Fitting an antibody to a YugN-like protein

The site on this YugN-like family protein from Bacillaceae posed a problem of mixed chemistry. Its helices, strands and loops placed histidines and charged side chains close to aromatic and aliphatic ones. An antibody Fv had to cover the oily patches while leaving the neighbouring polar groups with partners or water.

Target sequence: MQFEESRLNGKVLPFSMLEHIMHQHGIIRAGQWDYERITYDYKFEDMTNGDVYYLRIPCRVVEGEVERAHAKIEVLNPYLGKHYYPHGVEYNEEFPKNIVKHCKKLIDQIAAEIH

Starting design: VH: EVQLQQSGPELVQPGASVKISCKTSGYDFELHHVHWVKQSHGKSLEWIGGILPDLEMASYKQSFKDKATLTVDKSSSTAYMELNSLTSEDSAVYYCATQGFEYWGQGTLVTVSA VL: DILLTQSPAILSVSPGERVSFSCRASQSLGEGVHWFQQRINGSPRLLIEYASSLLSGIPSRFSGSGSGTDFTLTINSVESEDIADYYCQQEQEDPITFGSGTKLEIK

Co-folded model of the target and the binder:
């Protein structure tokens, strides 16, 4: 599912600030930065039933800089998926209300930390 | 200011259980995992697991799945780790840490006597 | 599980020397390695996130570099307060893992 009209969408900040904010919320940048796009992943897992969820936060570079710490990054609308072994992550389903509510709280908190 | 305050040292007998507390303040406890880390004397750090308080969802390193149980008390912003069936191999310092590992508790020494 | 191998196990230096700590990953992590300091009887302290990003309040003599499988922590000019164990860590894949550690000593 996509969190349309999230308070994150359209926020622009320096890359160094984005990295720190995301890491301290447990939202991990997968792989190297490709200078055009960045995707941050928040994984959580319910060990009682083995369900694995990913909240994904896509970003794009809107202004490059010589020092990449100062590059300007735009945050886009987050989306939520559920991991199904071996098929991967599925995004087109209804998610439990408590999972969706948690993600909304997290999104709002991150947005409040970005001016 | 973010703070994690752990319960004091434990001296226990083999076969017993112990429950370590981690009282948090200065951040939104419900939104972030609390991680638990083991450090045996003179050894590296070993991740045990993490719990997300809002959902009360826990995950564990496979080797700790039957050893450790992670719980929370949301009303007191306190995380707990219970270690069962203790052996001398469980003697270590145990830490709690915030999501992202920026803030850590002071550690809790557990000593399992012979 | 992703193995993080640190070398050497012990570094012995004099104050003012430049030192480097090595961390090698068993698979590519991109830039997803973080560095911690642990003084005697202290808790781990996060120094660097994502290979090279220095946390606020950490002295500028600390720096980090690397990507893929090879990562380096550097202290430009060692001070006596830097005597500690140093660990690399990854969160890219579960389980979260820490490196074997490198002890910094003064001659």

All structures, and all verdicts on binding, came from computation rather than measurement. Numbering is sequential along each chain. Residues marked VH or VL belong to the antibody, and all others to the target. Each variant was made from the running best, initially the starting design, and compared with it.

The first mutation, VH p.His33Phe, replaced a CDR-H1 histidine that rested against Tyr42. For this binder, it was predicted to be binding-neutral, and it was not kept. Phenylalanine lay against the same tyrosine, suggesting that either ring could serve.

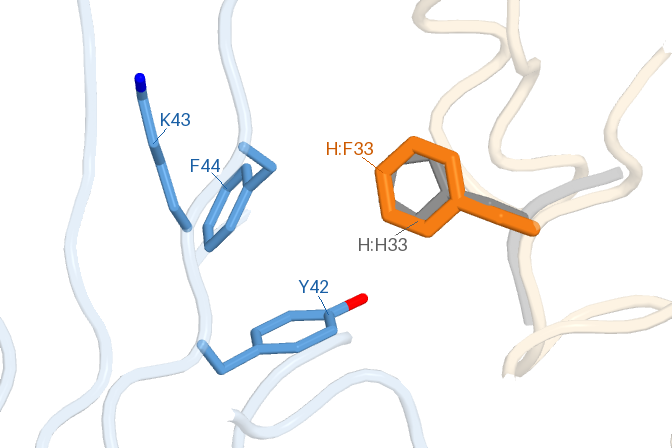
VH p.His33Phe is shown with Tyr42, Lys43 and Phe44, the old side chain in gray, the new one in orange and target residues in blue. Each close-up shows one of several predicted models, with close polar atoms joined by dashes; the description keeps to bonds found in a majority of the models.

VL p.Asp94Phe removed a CDR-L3 aspartate that formed a salt bridge with Lys43 but also sat near the like charge of Glu45. Predicted binding was on par with that of the running best, which stayed in place. The phenylalanine found no stable contact, and losing an attraction together with a repulsion may have evened out.

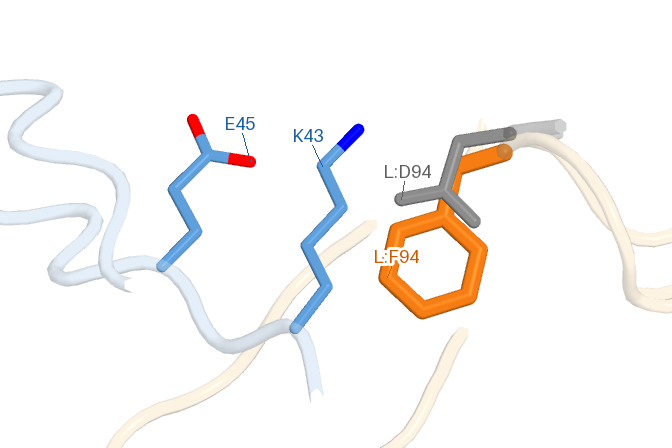
VL p.Asp94Phe is shown with Lys43 and Glu45.

VH p.Leu31Glu changed a CDR-H1 leucine that lay against Lys105 and Gln109. With this mutation, modelled binding weakened sharply, and the leucine stayed. Glutamate made a salt bridge with Lys105 and a hydrogen bond to His102 but left Gln109, while VL Glu31 lost its bridge to Arg68. The new polar bonds perhaps could not repay the cost of stripping water from a carboxylate and giving up the leucine's fit.

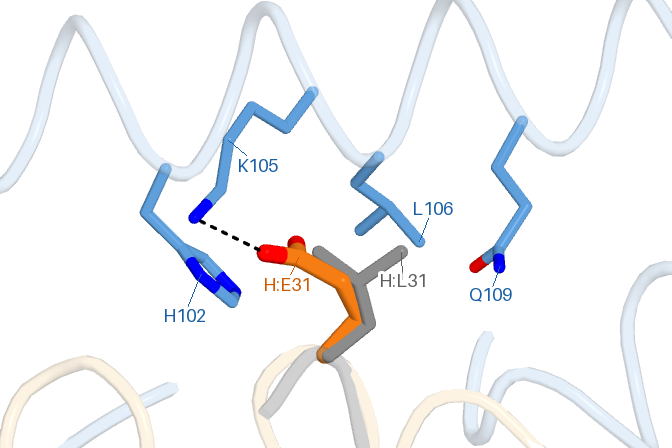
VH p.Leu31Glu is shown with His102, Lys105, Leu106 and Gln109.

VH p.Leu31Tyr exchanged the same leucine, with its Lys105 and Gln109 contacts, for an aromatic residue. Predicted engagement of the target waned, and the variant was dropped. Tyrosine leaned on His102 and Lys105, and although VH Asp28 gained a hydrogen bond to Gln109, VH Asp54 lost its salt bridge with Lys105. Both replacements had shifted from Gln109 toward His102, suggesting that a compact aliphatic group suited this helix face better.

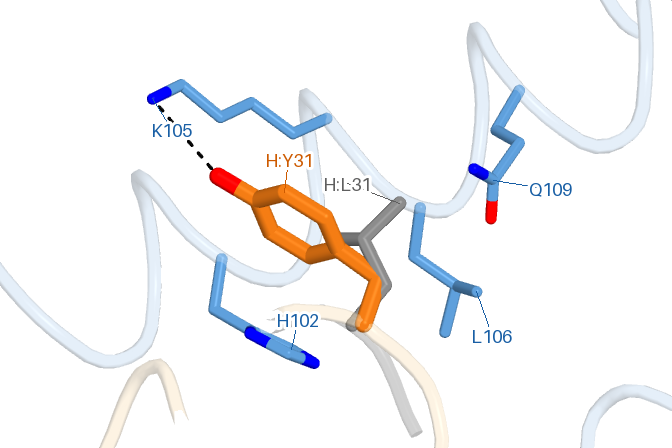
VH p.Leu31Tyr is shown with His102, Lys105, Leu106 and Gln109.

VH p.Glu30Leu altered the neighbouring glutamate, which only grazed His102 and Lys105. The binder was expected to bind just as tightly, and the mutation was set aside. Leucine merely brushed His102, probably too lightly to matter.

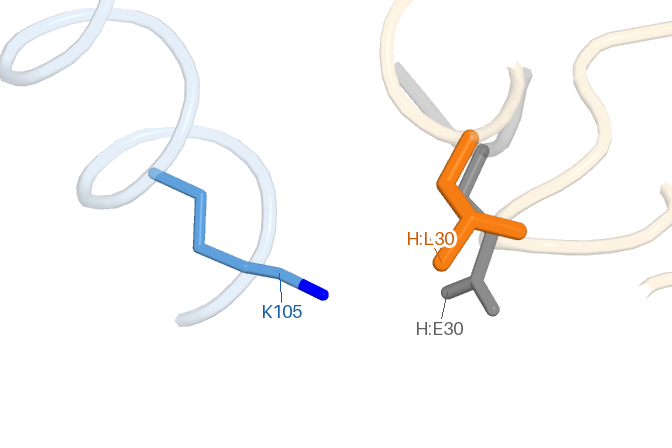
VH p.Glu30Leu is shown with Lys105.

VH p.Met57Phe replaced a CDR-H2 methionine lying along the strand residues Phe44, Glu45 and Asp46. The mutation was predicted to help binding, and this variant became the running best. Phenylalanine kept those contacts and also reached Ile99, while VH Leu52 settled against Phe44. A broad, rigid ring plausibly filled the nonpolar space between strand and helix better than a flexible chain.

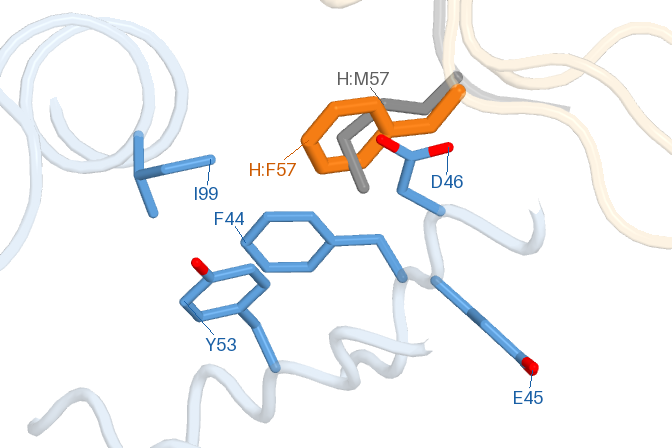
VH p.Met57Phe is shown with Phe44, Glu45, Asp46, Tyr53 and Ile99.

VL p.Leu55Phe enlarged a CDR-L2 leucine that scarcely reached His20. Computed binding matched that of the running best, so the leucine remained. The ring did pack against His20, but a contact that was probably peripheral brought no evident benefit.

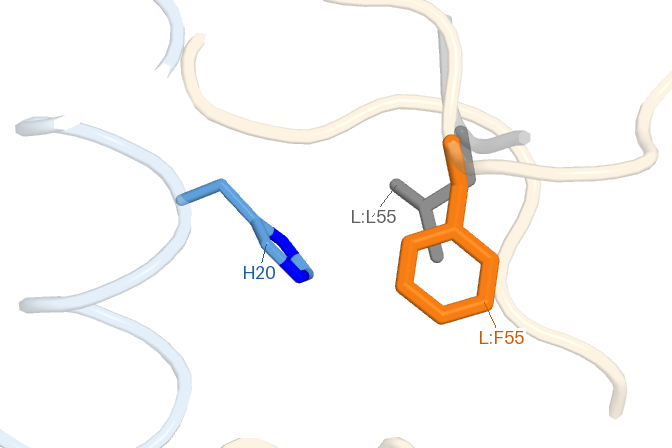
VL p.Leu55Phe is shown with His20.

VH p.Ser59Pro changed a CDR-H2 serine that touched Met47. Predicted binding held steady, and the mutation was not adopted. Proline made only faint contact with Met47, and packing was lost between VH His33 and Tyr42 and between VH Leu52 and Phe44. Gains elsewhere, including a salt bridge from VH Glu30 to Lys105, may have compensated.

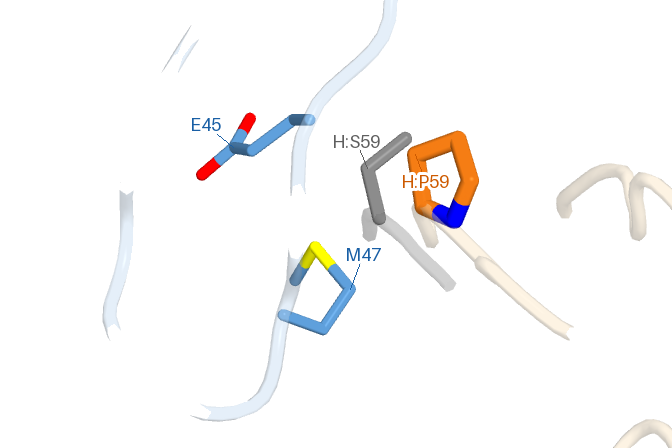
VH p.Ser59Pro is shown with Glu45 and Met47.

VL p.Gly30Leu added a side chain to a CDR-L1 glycine that lay just within reach of Gln32. Engagement of the target waned in the model, so the glycine was retained. Leucine pressed against the target's Gly31, while the adjacent VL Glu31 lost its salt bridges to Arg29 and Arg68. The added bulk, or reduced backbone freedom, probably moved that glutamate out of position.

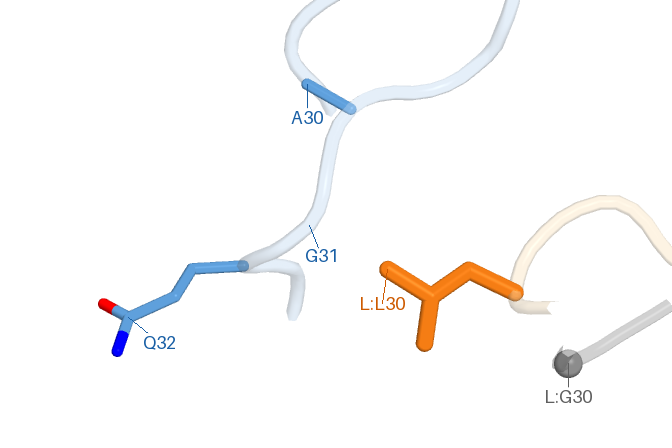
VL p.Gly30Leu is shown with Ala30, Gly31 and Gln32.

VH p.Gln99Met replaced a CDR-H3 glutamine that sat against His25 and Gly26. The binder was expected to bind more tightly, and this variant, still carrying VH Phe57, became the running best. Methionine packed against Gln24 instead, and the backbone of VH Gly100 formed hydrogen bonds with His23 and the Gln24 backbone. VH Glu30 also bridged to Lys105, though some packing on Phe44, Met47 and His23 was lost. Removing the polar amide may have let the loop seat more closely against the end of the helix.

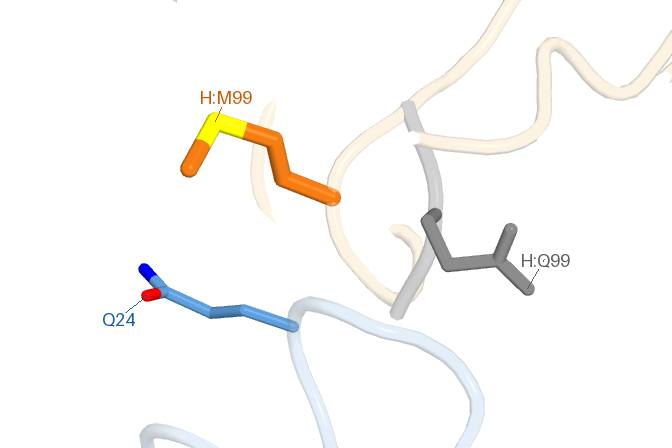
VH p.Gln99Met is shown with Gln24, with the old binder laid onto the new pose.

VH p.Met99Leu then swapped that methionine, resting on Gln24, for a branched side chain. This was predicted to be binding-neutral, and methionine was carried forward. Leucine made the same contact, implying that nonpolar character mattered more here than exact shape.

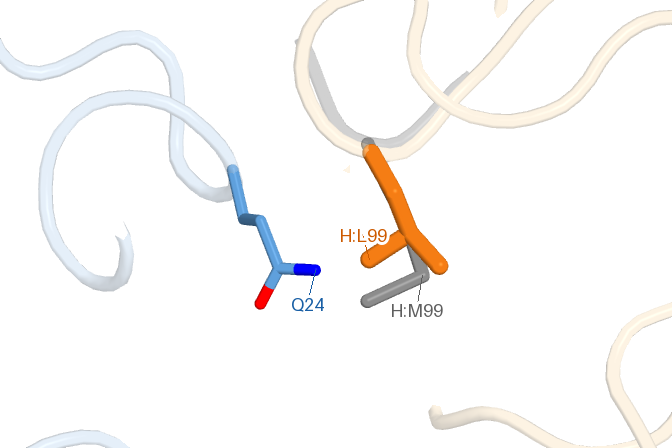
VH p.Met99Leu is shown with Gln24.

VH p.Asp28Ser shortened a CDR-H1 aspartate that hardly touched Gln109. Modelled binding was level with that of the running best, which was left unchanged. Serine remained equally marginal, so the charge here appeared to contribute little.

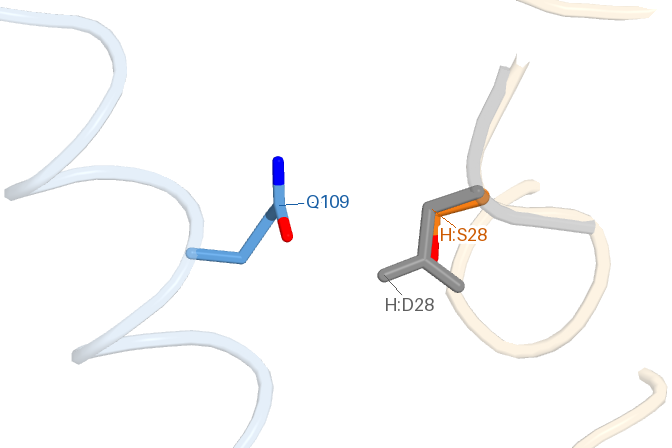
VH p.Asp28Ser is shown with Gln109.

VL p.Tyr50Arg replaced a CDR-L2 tyrosine that packed against Glu19, His23 and Arg29 and hydrogen-bonded to the Arg29 backbone. Binding held steady in the prediction, and the tyrosine stayed. Arginine formed a salt bridge with Glu19 and a hydrogen bond to the Ile27 backbone, but gave up the packing on His23 and Arg29 and brought its positive charge near the latter. VL Gln92 also lost its bond to the Arg29 backbone. The gains and losses apparently balanced.

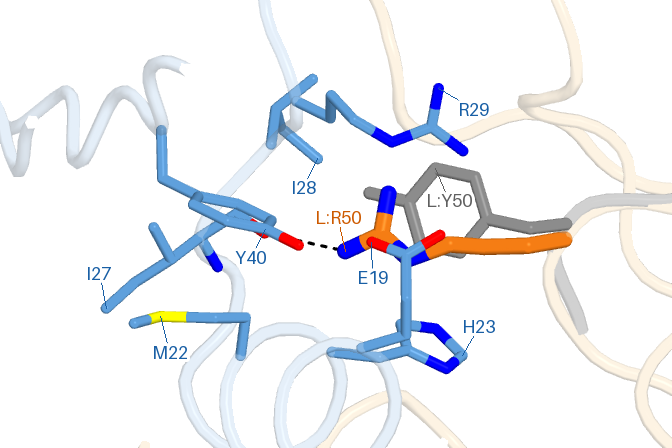
VL p.Tyr50Arg is shown with Glu19, Met22, His23, Ile27, Ile28, Arg29 and Tyr40.

VH p.Leu55Arg changed a CDR-H2 leucine nestled among Phe44, Asn98, Ile99 and His102. Predicted engagement of the target fell steeply, and the variant was discarded. Arginine touched only Asn98. The likely cause was that a charged group, which needs water or a partner, could not occupy the largely nonpolar niche that leucine had filled.

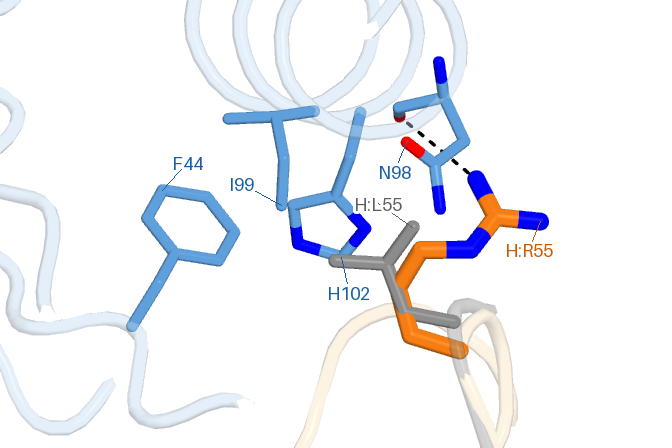
VH p.Leu55Arg is shown with Phe44, Asn98, Ile99 and His102.

VL p.Leu29Ile reshaped a CDR-L1 leucine that only skimmed Ala30. The binder was expected to bind just as tightly, and the mutation was not kept. Isoleucine had no lasting target contact, consistent with a minor role at the interface.

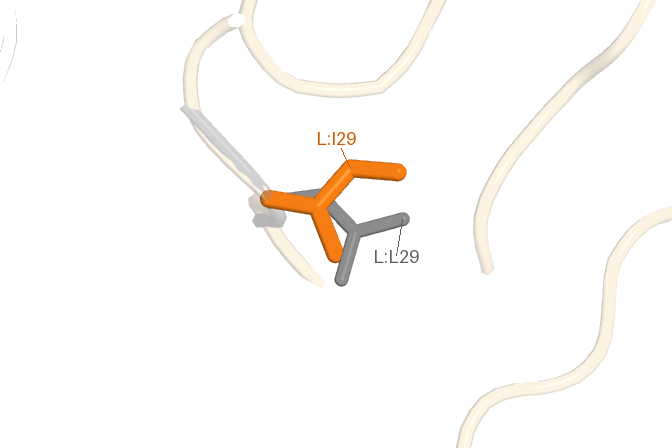
VL p.Leu29Ile is shown, with no target residue close enough to be drawn.

The best design overall was VH p.Met57Phe/p.Gln99Met with VL unchanged. It was predicted to bind far better than the starting design, and its interface was modelled with confidence.

Final design: VH: EVQLQQSGPELVQPGASVKISCKTSGYDFELHHVHWVKQSHGKSLEWIGGILPDLEFASYKQSFKDKATLTVDKSSSTAYMELNSLTSEDSAVYYCATMGFEYWGQGTLVTVSA VL: DILLTQSPAILSVSPGERVSFSCRASQSLGEGVHWFQQRINGSPRLLIEYASSLLSGIPSRFSGSGSGTDFTLTINSVESEDIADYYCQQEQEDPITFGSGTKLEIK

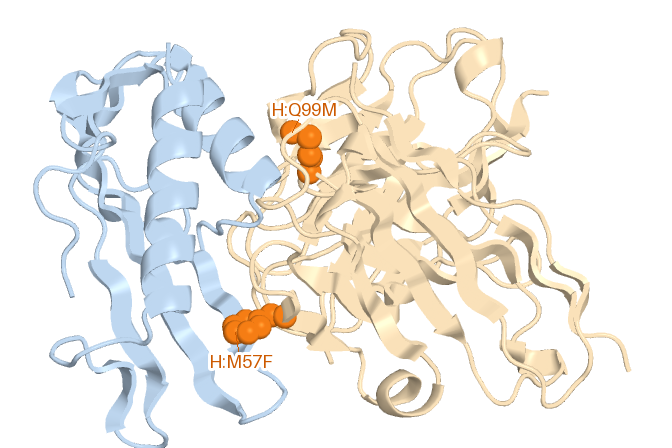
The whole final complex is shown with the target in pale blue, the binder in pale orange and the side chains that differ from the start as orange spheres.

The predictions favored nonpolar packing at a few well-placed positions. The patch around Phe44 and Ile99 was best served by leucine at VH 55 and phenylalanine at VH 57. The helix face bearing Lys105 and Gln109 preferred leucine at VH 31, and Gln24 was suited by methionine or leucine at VH 99, next to the backbone hydrogen bonds of VH Gly100.

Polar partners surrounded this packing, although most were never varied. VH Glu30 and VH Asp54 paired with Lys105, VL Glu31 paired with Arg29 and Arg68, and VH Glu102, VL Glu49 and VL Glu91 supplied hydrogen bonds to the helix carrying His20 and His23. Either ring tried at VH 33 was acceptable, as was tyrosine or arginine at VL 50.

The changes to avoid, according to the predictions, were arginine at VH 55, glutamate or tyrosine at VH 31, and a bulky replacement for VL Gly30. Altering residues at the fringe brought no predicted gain, and neither did a new salt bridge when it came at the expense of existing packing.